The surface our binder covers is a short stretch of helix and its neighbouring loops, where exposed phenylalanines lie among lysines, with a glutamate at one edge. It belongs to our target, the addiction module toxin RelE from an unclassified Candidatus Dependentiae bacterium.

Here is the target sequence: MSERNSFQNYVITFKASARKELDNLEKFIAFKIDKKLQDLVAGLANVDLKKMQGYVSTYRMRCGDYRIIFEDHRTTITILVIKVGHRKDVYE

We start from this 72-residue minibinder: MLTEEERKERELKRKLNKLANLLISPAMKVVKKIEASNLDHETKDELIEAVIDAAQKQYRQQAKILREEYAQ

Modelled complex:
Amino acid sequence: MSERNSFQNYVITFKASARKELDNLEKFIAFKIDKKLQDLVAGLANVDLKKMQGYVSTYRMRCGDYRIIFEDHRTTITILVIKVGHRKDVYE
Amino acid sequence: MLTEEERKERELKRKLNKLANLLISPAMKVVKKIEASNLDHETKDELIEAVIDAAQKQYRQQAKILREEYAQ
């Protein structure tokens, strides 16, 4: 059995600015990002995550040249996506 | 109130979204079959990436033609 991530069954939500960023992306890029977010909450191990140092419960997910920053809200079992952008625009 | 330039941009975006959906739908049918298979996770990820990347390459080729039409 392959390794699984710790976000299985989380609900995905978006900060208003991150929703706008996602909606402004090329459709295929937005589709690939959405697919990776669904994989994340399905608990799949093939999601490229890094916990961000210096932040409480904040993670960076990679999707090609794009980065998705989200917060882990454990009490509500919710991911809050706070930023979506190209790796040049989402540099730590 | 839309300018002529803004109206053309919205029409192009609508056509690009329609093109993307036409390519995404069949790619996702193949992806779902891969996900349901008995292949290991690493193999599934590689195949799914390849299927989506192939569809995206085709999208970009056709999208370039559409953008060139609206640039004239």

Every structure and outcome here comes from a computer prediction, and none has been confirmed by experiment.

The binder lays two helices across this surface. Ala20, Ile24 and Met28 from the first, and Ile52, Ala55, Gln56 and Tyr59 from the second, gather around the target's Phe28 and Phe31. Every replacement is made in the binder, on the best design so far, and is carried forward only if the design improves.

## Design 1

We begin with Asn21Tyr, Leu23Met, Gln56Ser and Arg67Ala. Gln56 lies against target Phe28 and Lys32 and hydrogen-bonds to that lysine, while the others only graze the target. The modelled interface deteriorates sharply, and the binder can no longer be placed reliably. Serine may be too short to stand in for glutamine, but we cannot separate the replacements.

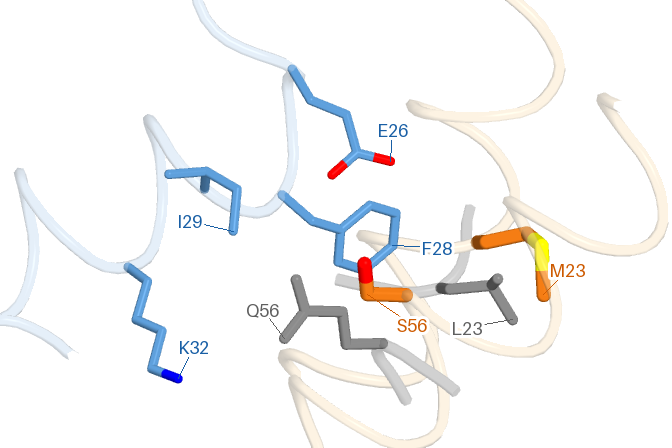
Gln56Ser and Leu23Met near target Phe28 and Lys32, with old side chains in gray, new ones in orange and target residues in blue. Only one of the repeated predictions is pictured each time, with dashes for its possible hydrogen bonds; only those that persist from model to model count as bonds in the text.

## Design 2

Arg60Pro changes a second-helix residue that has no lasting contact with the target. The modelled interface deteriorates severely, leaving the binding arrangement uncertain. Proline cannot donate a backbone hydrogen bond, so it probably distorts the helix beside the binder's Tyr59.

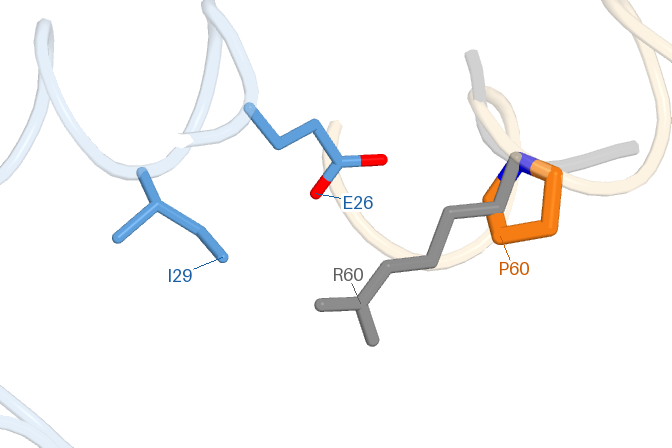
Arg60Pro, laid onto the earlier pose, with target Glu26 and Ile29.

## Design 3

Gln56Met, on its own, replaces the glutamine touching target Phe28 and Lys32. The modelled interface deteriorates, and no dependable placement emerges. Perhaps flexible methionine gives up the hydrogen bond without adding enough packing in return.

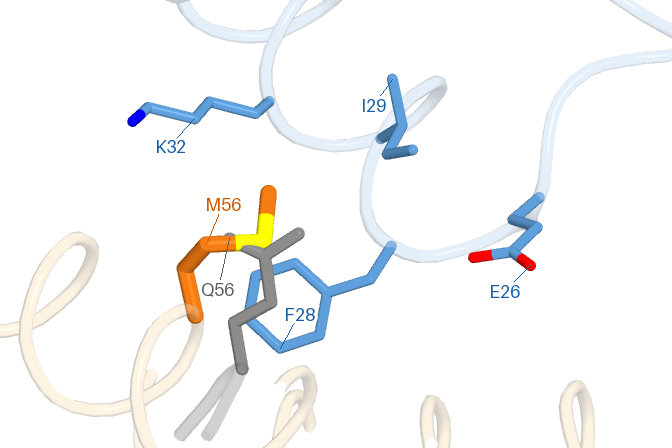
Gln56Met beside target Phe28, Ile29 and Lys32.

## Design 4

Next come Leu22Val, Ile24Phe, Thr43Leu and Arg60His. Of the old residues, only Ile24 consistently meets the target, at Phe28 and Phe31. We see a large deterioration in the modelled interface, with the binder's position unresolved. A ring at 24 could crowd those phenylalanines, though the other replacements may contribute.

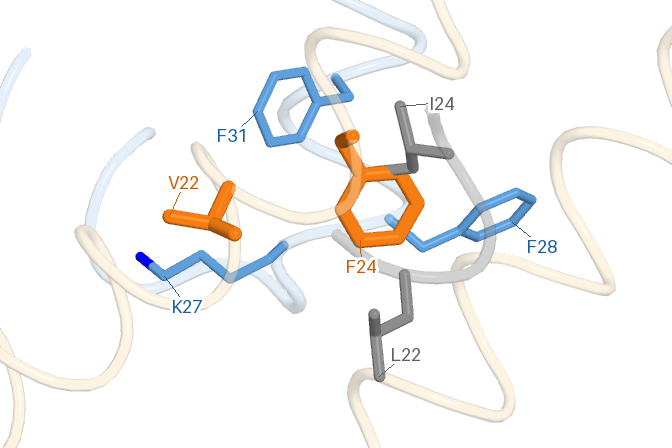
Ile24Phe and Leu22Val with target Lys27, Phe28 and Phe31.

## Design 5

Leu23Met alters a first-helix residue that just brushes target Phe28. The modelled interface is essentially unchanged, so leucine stays. Methionine rests more fully on Phe28, while binder His41 loses contact with target Ser2. Closer packing at one spot need not help the whole.

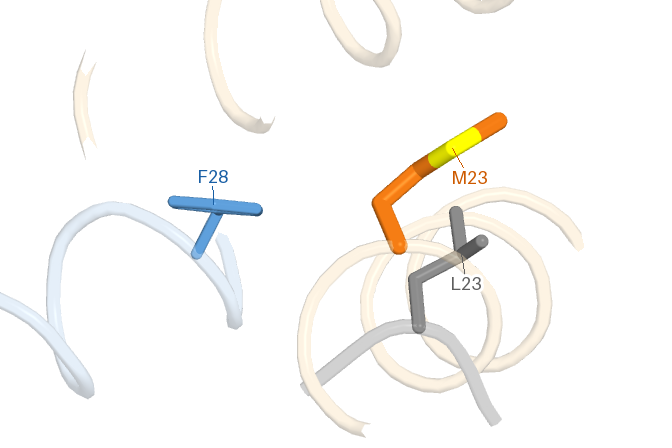
Leu23Met next to target Phe28.

## Design 6

Gln56Phe puts an aromatic ring in place of the glutamine that lies on target Phe28 and hydrogen-bonds to Lys32. The modelled interface improves, and this becomes the best design so far.

Phe56 covers target Phe28, Ile29 and Lys32. Elsewhere, binder Tyr59 gains a hydrogen bond to target Glu26, and binder Ile52 and Asp45 reach target Lys35 and Leu44 respectively, although His41 leaves target Ser2. Since methionine does not help here, the likely advantage is the broad, rigid ring, beyond mere greasiness.

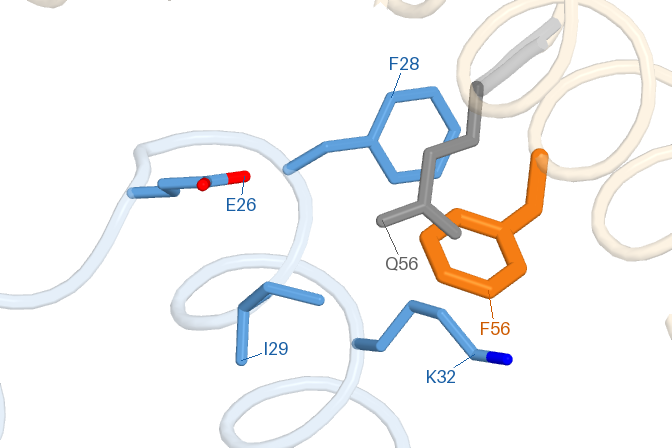
Gln56Phe among target Phe28, Ile29 and Lys32.

## Design 7

With Phe56 in place, consider Lys13Glu, Leu16Phe, Ala20Asp and Asp45Phe. Lys13 has no regular partner, Leu16 skims target Glu26, Ala20 sits against target Lys27 and Phe28, and Asp45 touches target Leu44. The modelled interface deteriorates greatly, with no trustworthy arrangement. Burying a charge at 20 is one plausible cause among several.

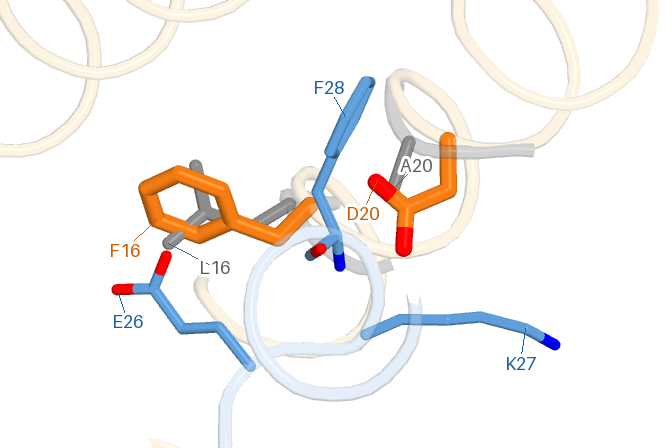
Ala20Asp and Leu16Phe, superimposed on the earlier pose, with target Glu26, Lys27 and Phe28.

## Design 8

His41Arg changes a residue early in the second helix that now has no stable target contact. The modelled interface improves greatly, and we keep arginine alongside Phe56. Arg41 leans on target Leu44, which binder Asp45 stops touching. No salt bridge appears, so the benefit may come from reach, with arginine's long hydrocarbon stem meeting the leucine.

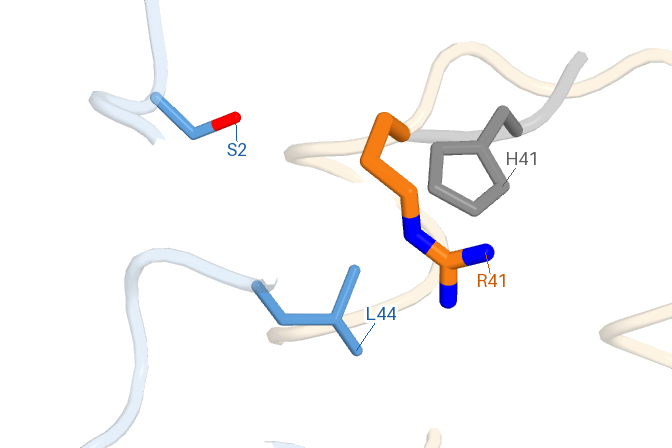
His41Arg with target Ser2 and Leu44.

## Design 9

Now we combine Asn17Asp, Arg41Glu, Glu42Arg and Phe56Gln. Asn17 touches target Lys27, Arg41 meets target Leu44, Glu42 grazes target Ser2, and Phe56 spans target Phe28, Ile29 and Lys32. Here the modelled interface deteriorates. Gln56 regains its hydrogen bond, and binder Glu35 forms a salt bridge with target Lys35. These polar gains apparently do not repay the packing lost at target Ile29 and Leu44.

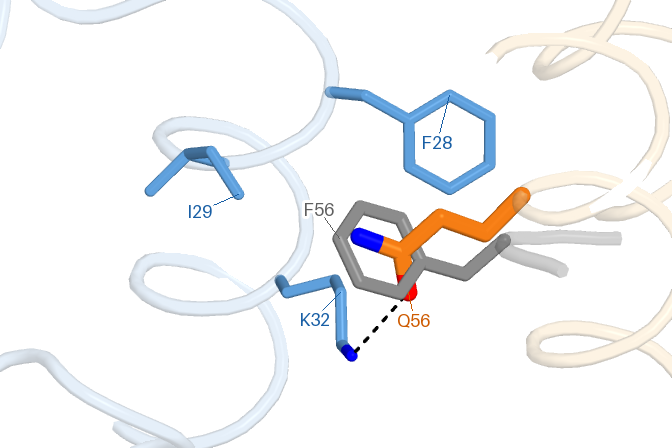
Phe56Gln beside target Phe28, Ile29 and Lys32.

## Design 10

Take Leu23Met, Arg41Glu, Glu42Asp and Tyr59Phe together. Leu23 and Glu42 hardly reach the target, Arg41 rests on its Leu44, and Tyr59 lies on its Phe28 while hydrogen-bonding to Glu26. The modelled interface deteriorates steeply, and the binder's placement becomes doubtful. Losing the arginine and losing the tyrosine hydroxyl are both reasonable suspects.

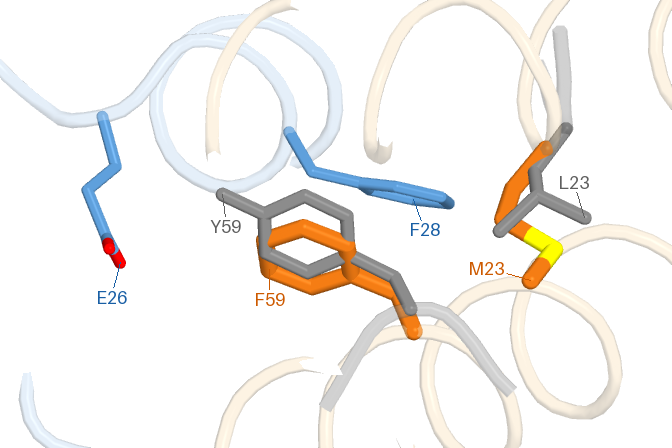
Tyr59Phe and Leu23Met near target Glu26 and Phe28.

## Design 11

Asp45Tyr enlarges a residue resting on Asn46 in a target loop. The modelled interface deteriorates. Yet tyrosine touches target Leu44 and Asn46 and hydrogen-bonds to the latter, while binder Arg41 gains a hydrogen bond to the backbone of target Ala42. The contacts do not explain this result.

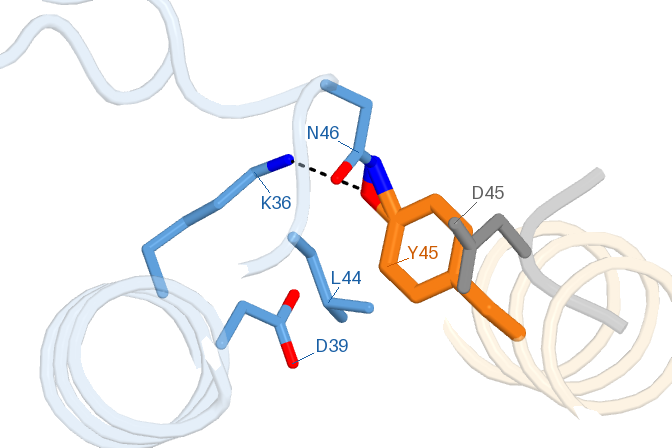
Asp45Tyr with target Asp39, Leu44 and Asn46.

## Design 12

Thr43Leu swaps a second-helix residue that makes no sustained target contact. The modelled interface deteriorates by a wide margin. Leucine finds no partner either, so the contacts offer no explanation; an effect on the binder's own fold is possible.

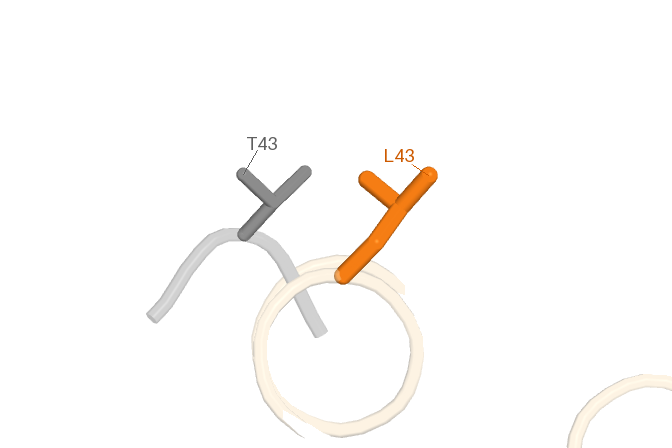
Thr43Leu, with no target residue near enough to draw.

## Design 13

Val31Gln lengthens a first-helix side chain that lightly touches target Lys35. The result is a major deterioration of the modelled interface. Glutamine presses on Lys35, and the binder shifts. New contacts form, including binder Ala20 with target Phe31, but binder Ile52, Ala55 and Phe56 lose target Phe31, Phe28 and Ile29 respectively. That disturbed hydrophobic packing probably outweighs the gains.

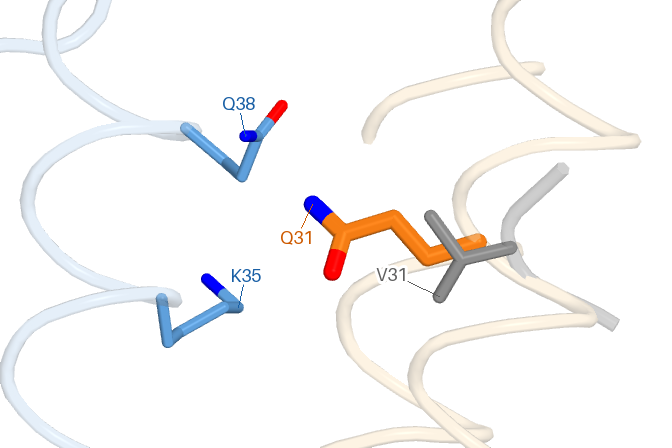
Val31Gln near target Lys35 and Gln38, with the old binder laid onto the new pose.

## Design 14

Ile24Tyr replaces the isoleucine nestled against target Phe28 and Phe31. The modelled interface deteriorates drastically, with no convincing fit. As with phenylalanine in design 4, an aromatic ring may be too bulky here, and this time the replacement stands alone.

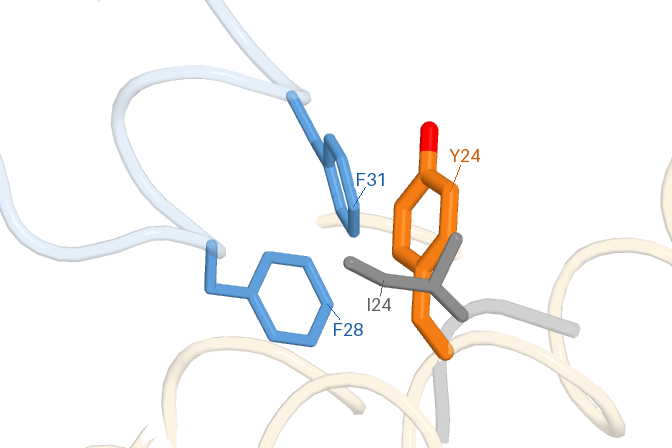
Ile24Tyr beside target Phe28 and Phe31.

## Design 15

This design carries Leu23Ala, Glu42Asp, Ile48Thr and Ile52Lys. Ile52 lies against target Phe31 and Lys35, while the others make only glancing contact. The modelled interface deteriorates heavily, and the binder has no clear position. Lys52 would put positive charge near the target's lysines, a likely problem, though it is not tested separately.

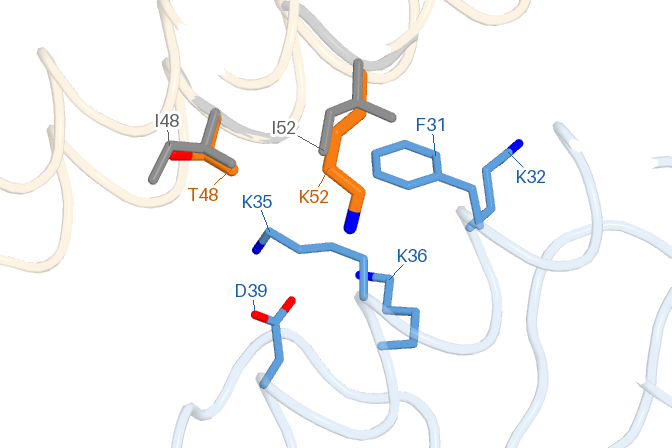
Ile52Lys and Ile48Thr, overlaid on the earlier pose, with target Phe31, Lys32 and Lys35.

## Design 16

Ala20Val adds two methyl groups where the binder meets target Lys27 and Phe28. The modelled interface deteriorates sharply, leaving no reliable placement. The space probably suits only a small residue, and valine is also less comfortable in a helix.

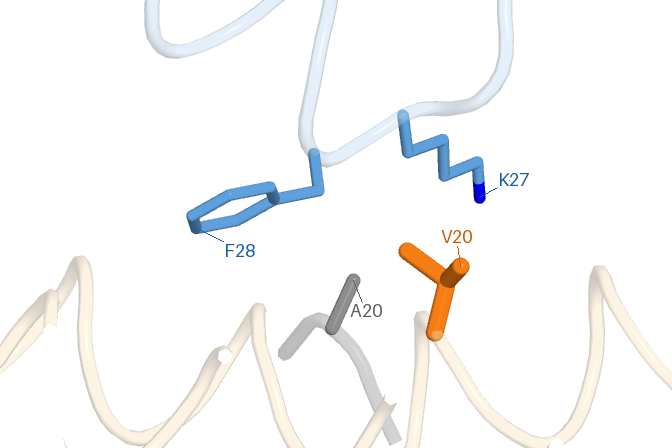
Ala20Val with target Lys27 and Phe28.

## Design 17

We turn to Met28Val, Arg41Ile, Glu42Met and Phe56Leu. Met28 touches target Phe31, Arg41 meets target Leu44, Glu42 skims target Ser2, and Phe56 covers target Phe28, Ile29 and Lys32. Together these make the modelled interface deteriorate severely. Val28 keeps its partner, but Ile41 and Met42 settle on target Asn46, and Leu56 misses target Lys32. Shorter reach at 41 and 56 may be responsible.

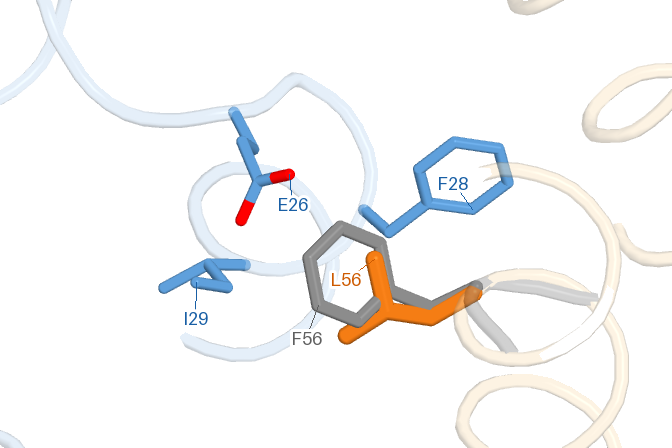
Phe56Leu near target Phe28 and Ile29, with the old binder laid onto the new pose.

## Design 18

Here the replacements are Met1Pro, Asn17Asp, Asn21Ser and Arg67Lys. Met1 has no steady partner. Both asparagines touch target Lys27, Asn21 with a hydrogen bond, and Arg67 now forms a salt bridge with target Glu26. The modelled interface improves, and all four are carried forward.

Asp17 still touches Lys27, Ser21 keeps the hydrogen bond with less packing, and Lys67 preserves the salt bridge, while Pro1 remains unengaged. Aspartate's negative charge may suit the target lysine, but no single replacement can take the credit.

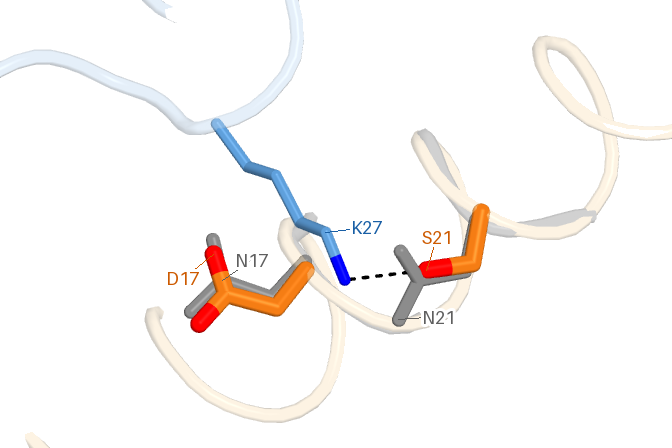
Asn21Ser and Asn17Asp beside target Lys27.

## Design 19

Asp45Tyr returns in this new background, where the aspartate again rests on target Asn46. The modelled interface deteriorates, so aspartate stays. Tyrosine trades Asn46 for target Leu44, and binder Glu49 gains a salt bridge with target Lys36. The cause remains unclear, but the outcome agrees across both backgrounds.

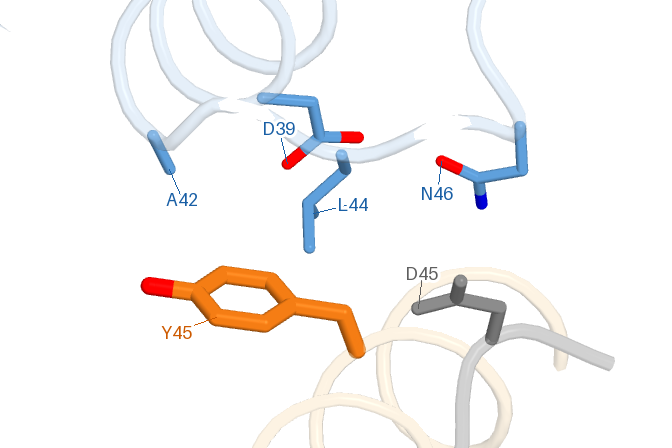
Asp45Tyr with target Ala42, Leu44 and Asn46.

## What this target asks of a binder

The overall best is design 18, whose modelled interface is greatly improved over the start. It carries Gln56Phe, His41Arg, Met1Pro, Asn17Asp, Asn21Ser and Arg67Lys.

Its sequence is: PLTEEERKERELKRKLDKLASLLISPAMKVVKKIEASNLDRETKDELIEAVIDAAFKQYRQQAKILKEEYAQ

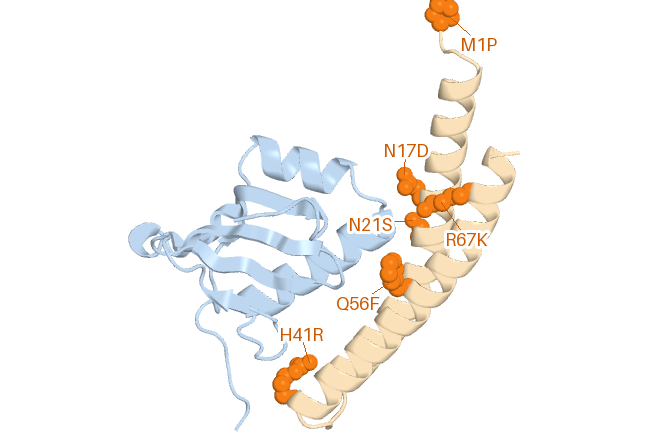
The whole final complex, with the target in pale blue, the binder in pale orange and side chains that differ from the start as orange spheres.

The predictions favor a snug hydrophobic cradle around target Phe28 and Phe31. On the binder, that means a tiny alanine at 20, isoleucines at 24 and 52, and an aromatic ring at 56, supported by Met28, Ala55 and Tyr59. At the edge, they favor a long arginine at 41 reaching target Leu44, and aspartate over tyrosine at 45.

Around this core, the favored design meets the target's charges with polar partners: binder Asp17 and Ser21 for target Lys27, and binder Tyr59 and Lys67 for target Glu26, although their separate contributions are untested.

The predictions argue against added bulk at binder positions 20 and 24, methionine at 56, glutamine at 31 and, less certainly, charge at 20 or 52. They also disfavor proline at 60 and leucine at 43, so even positions without a steady target contact deserve care.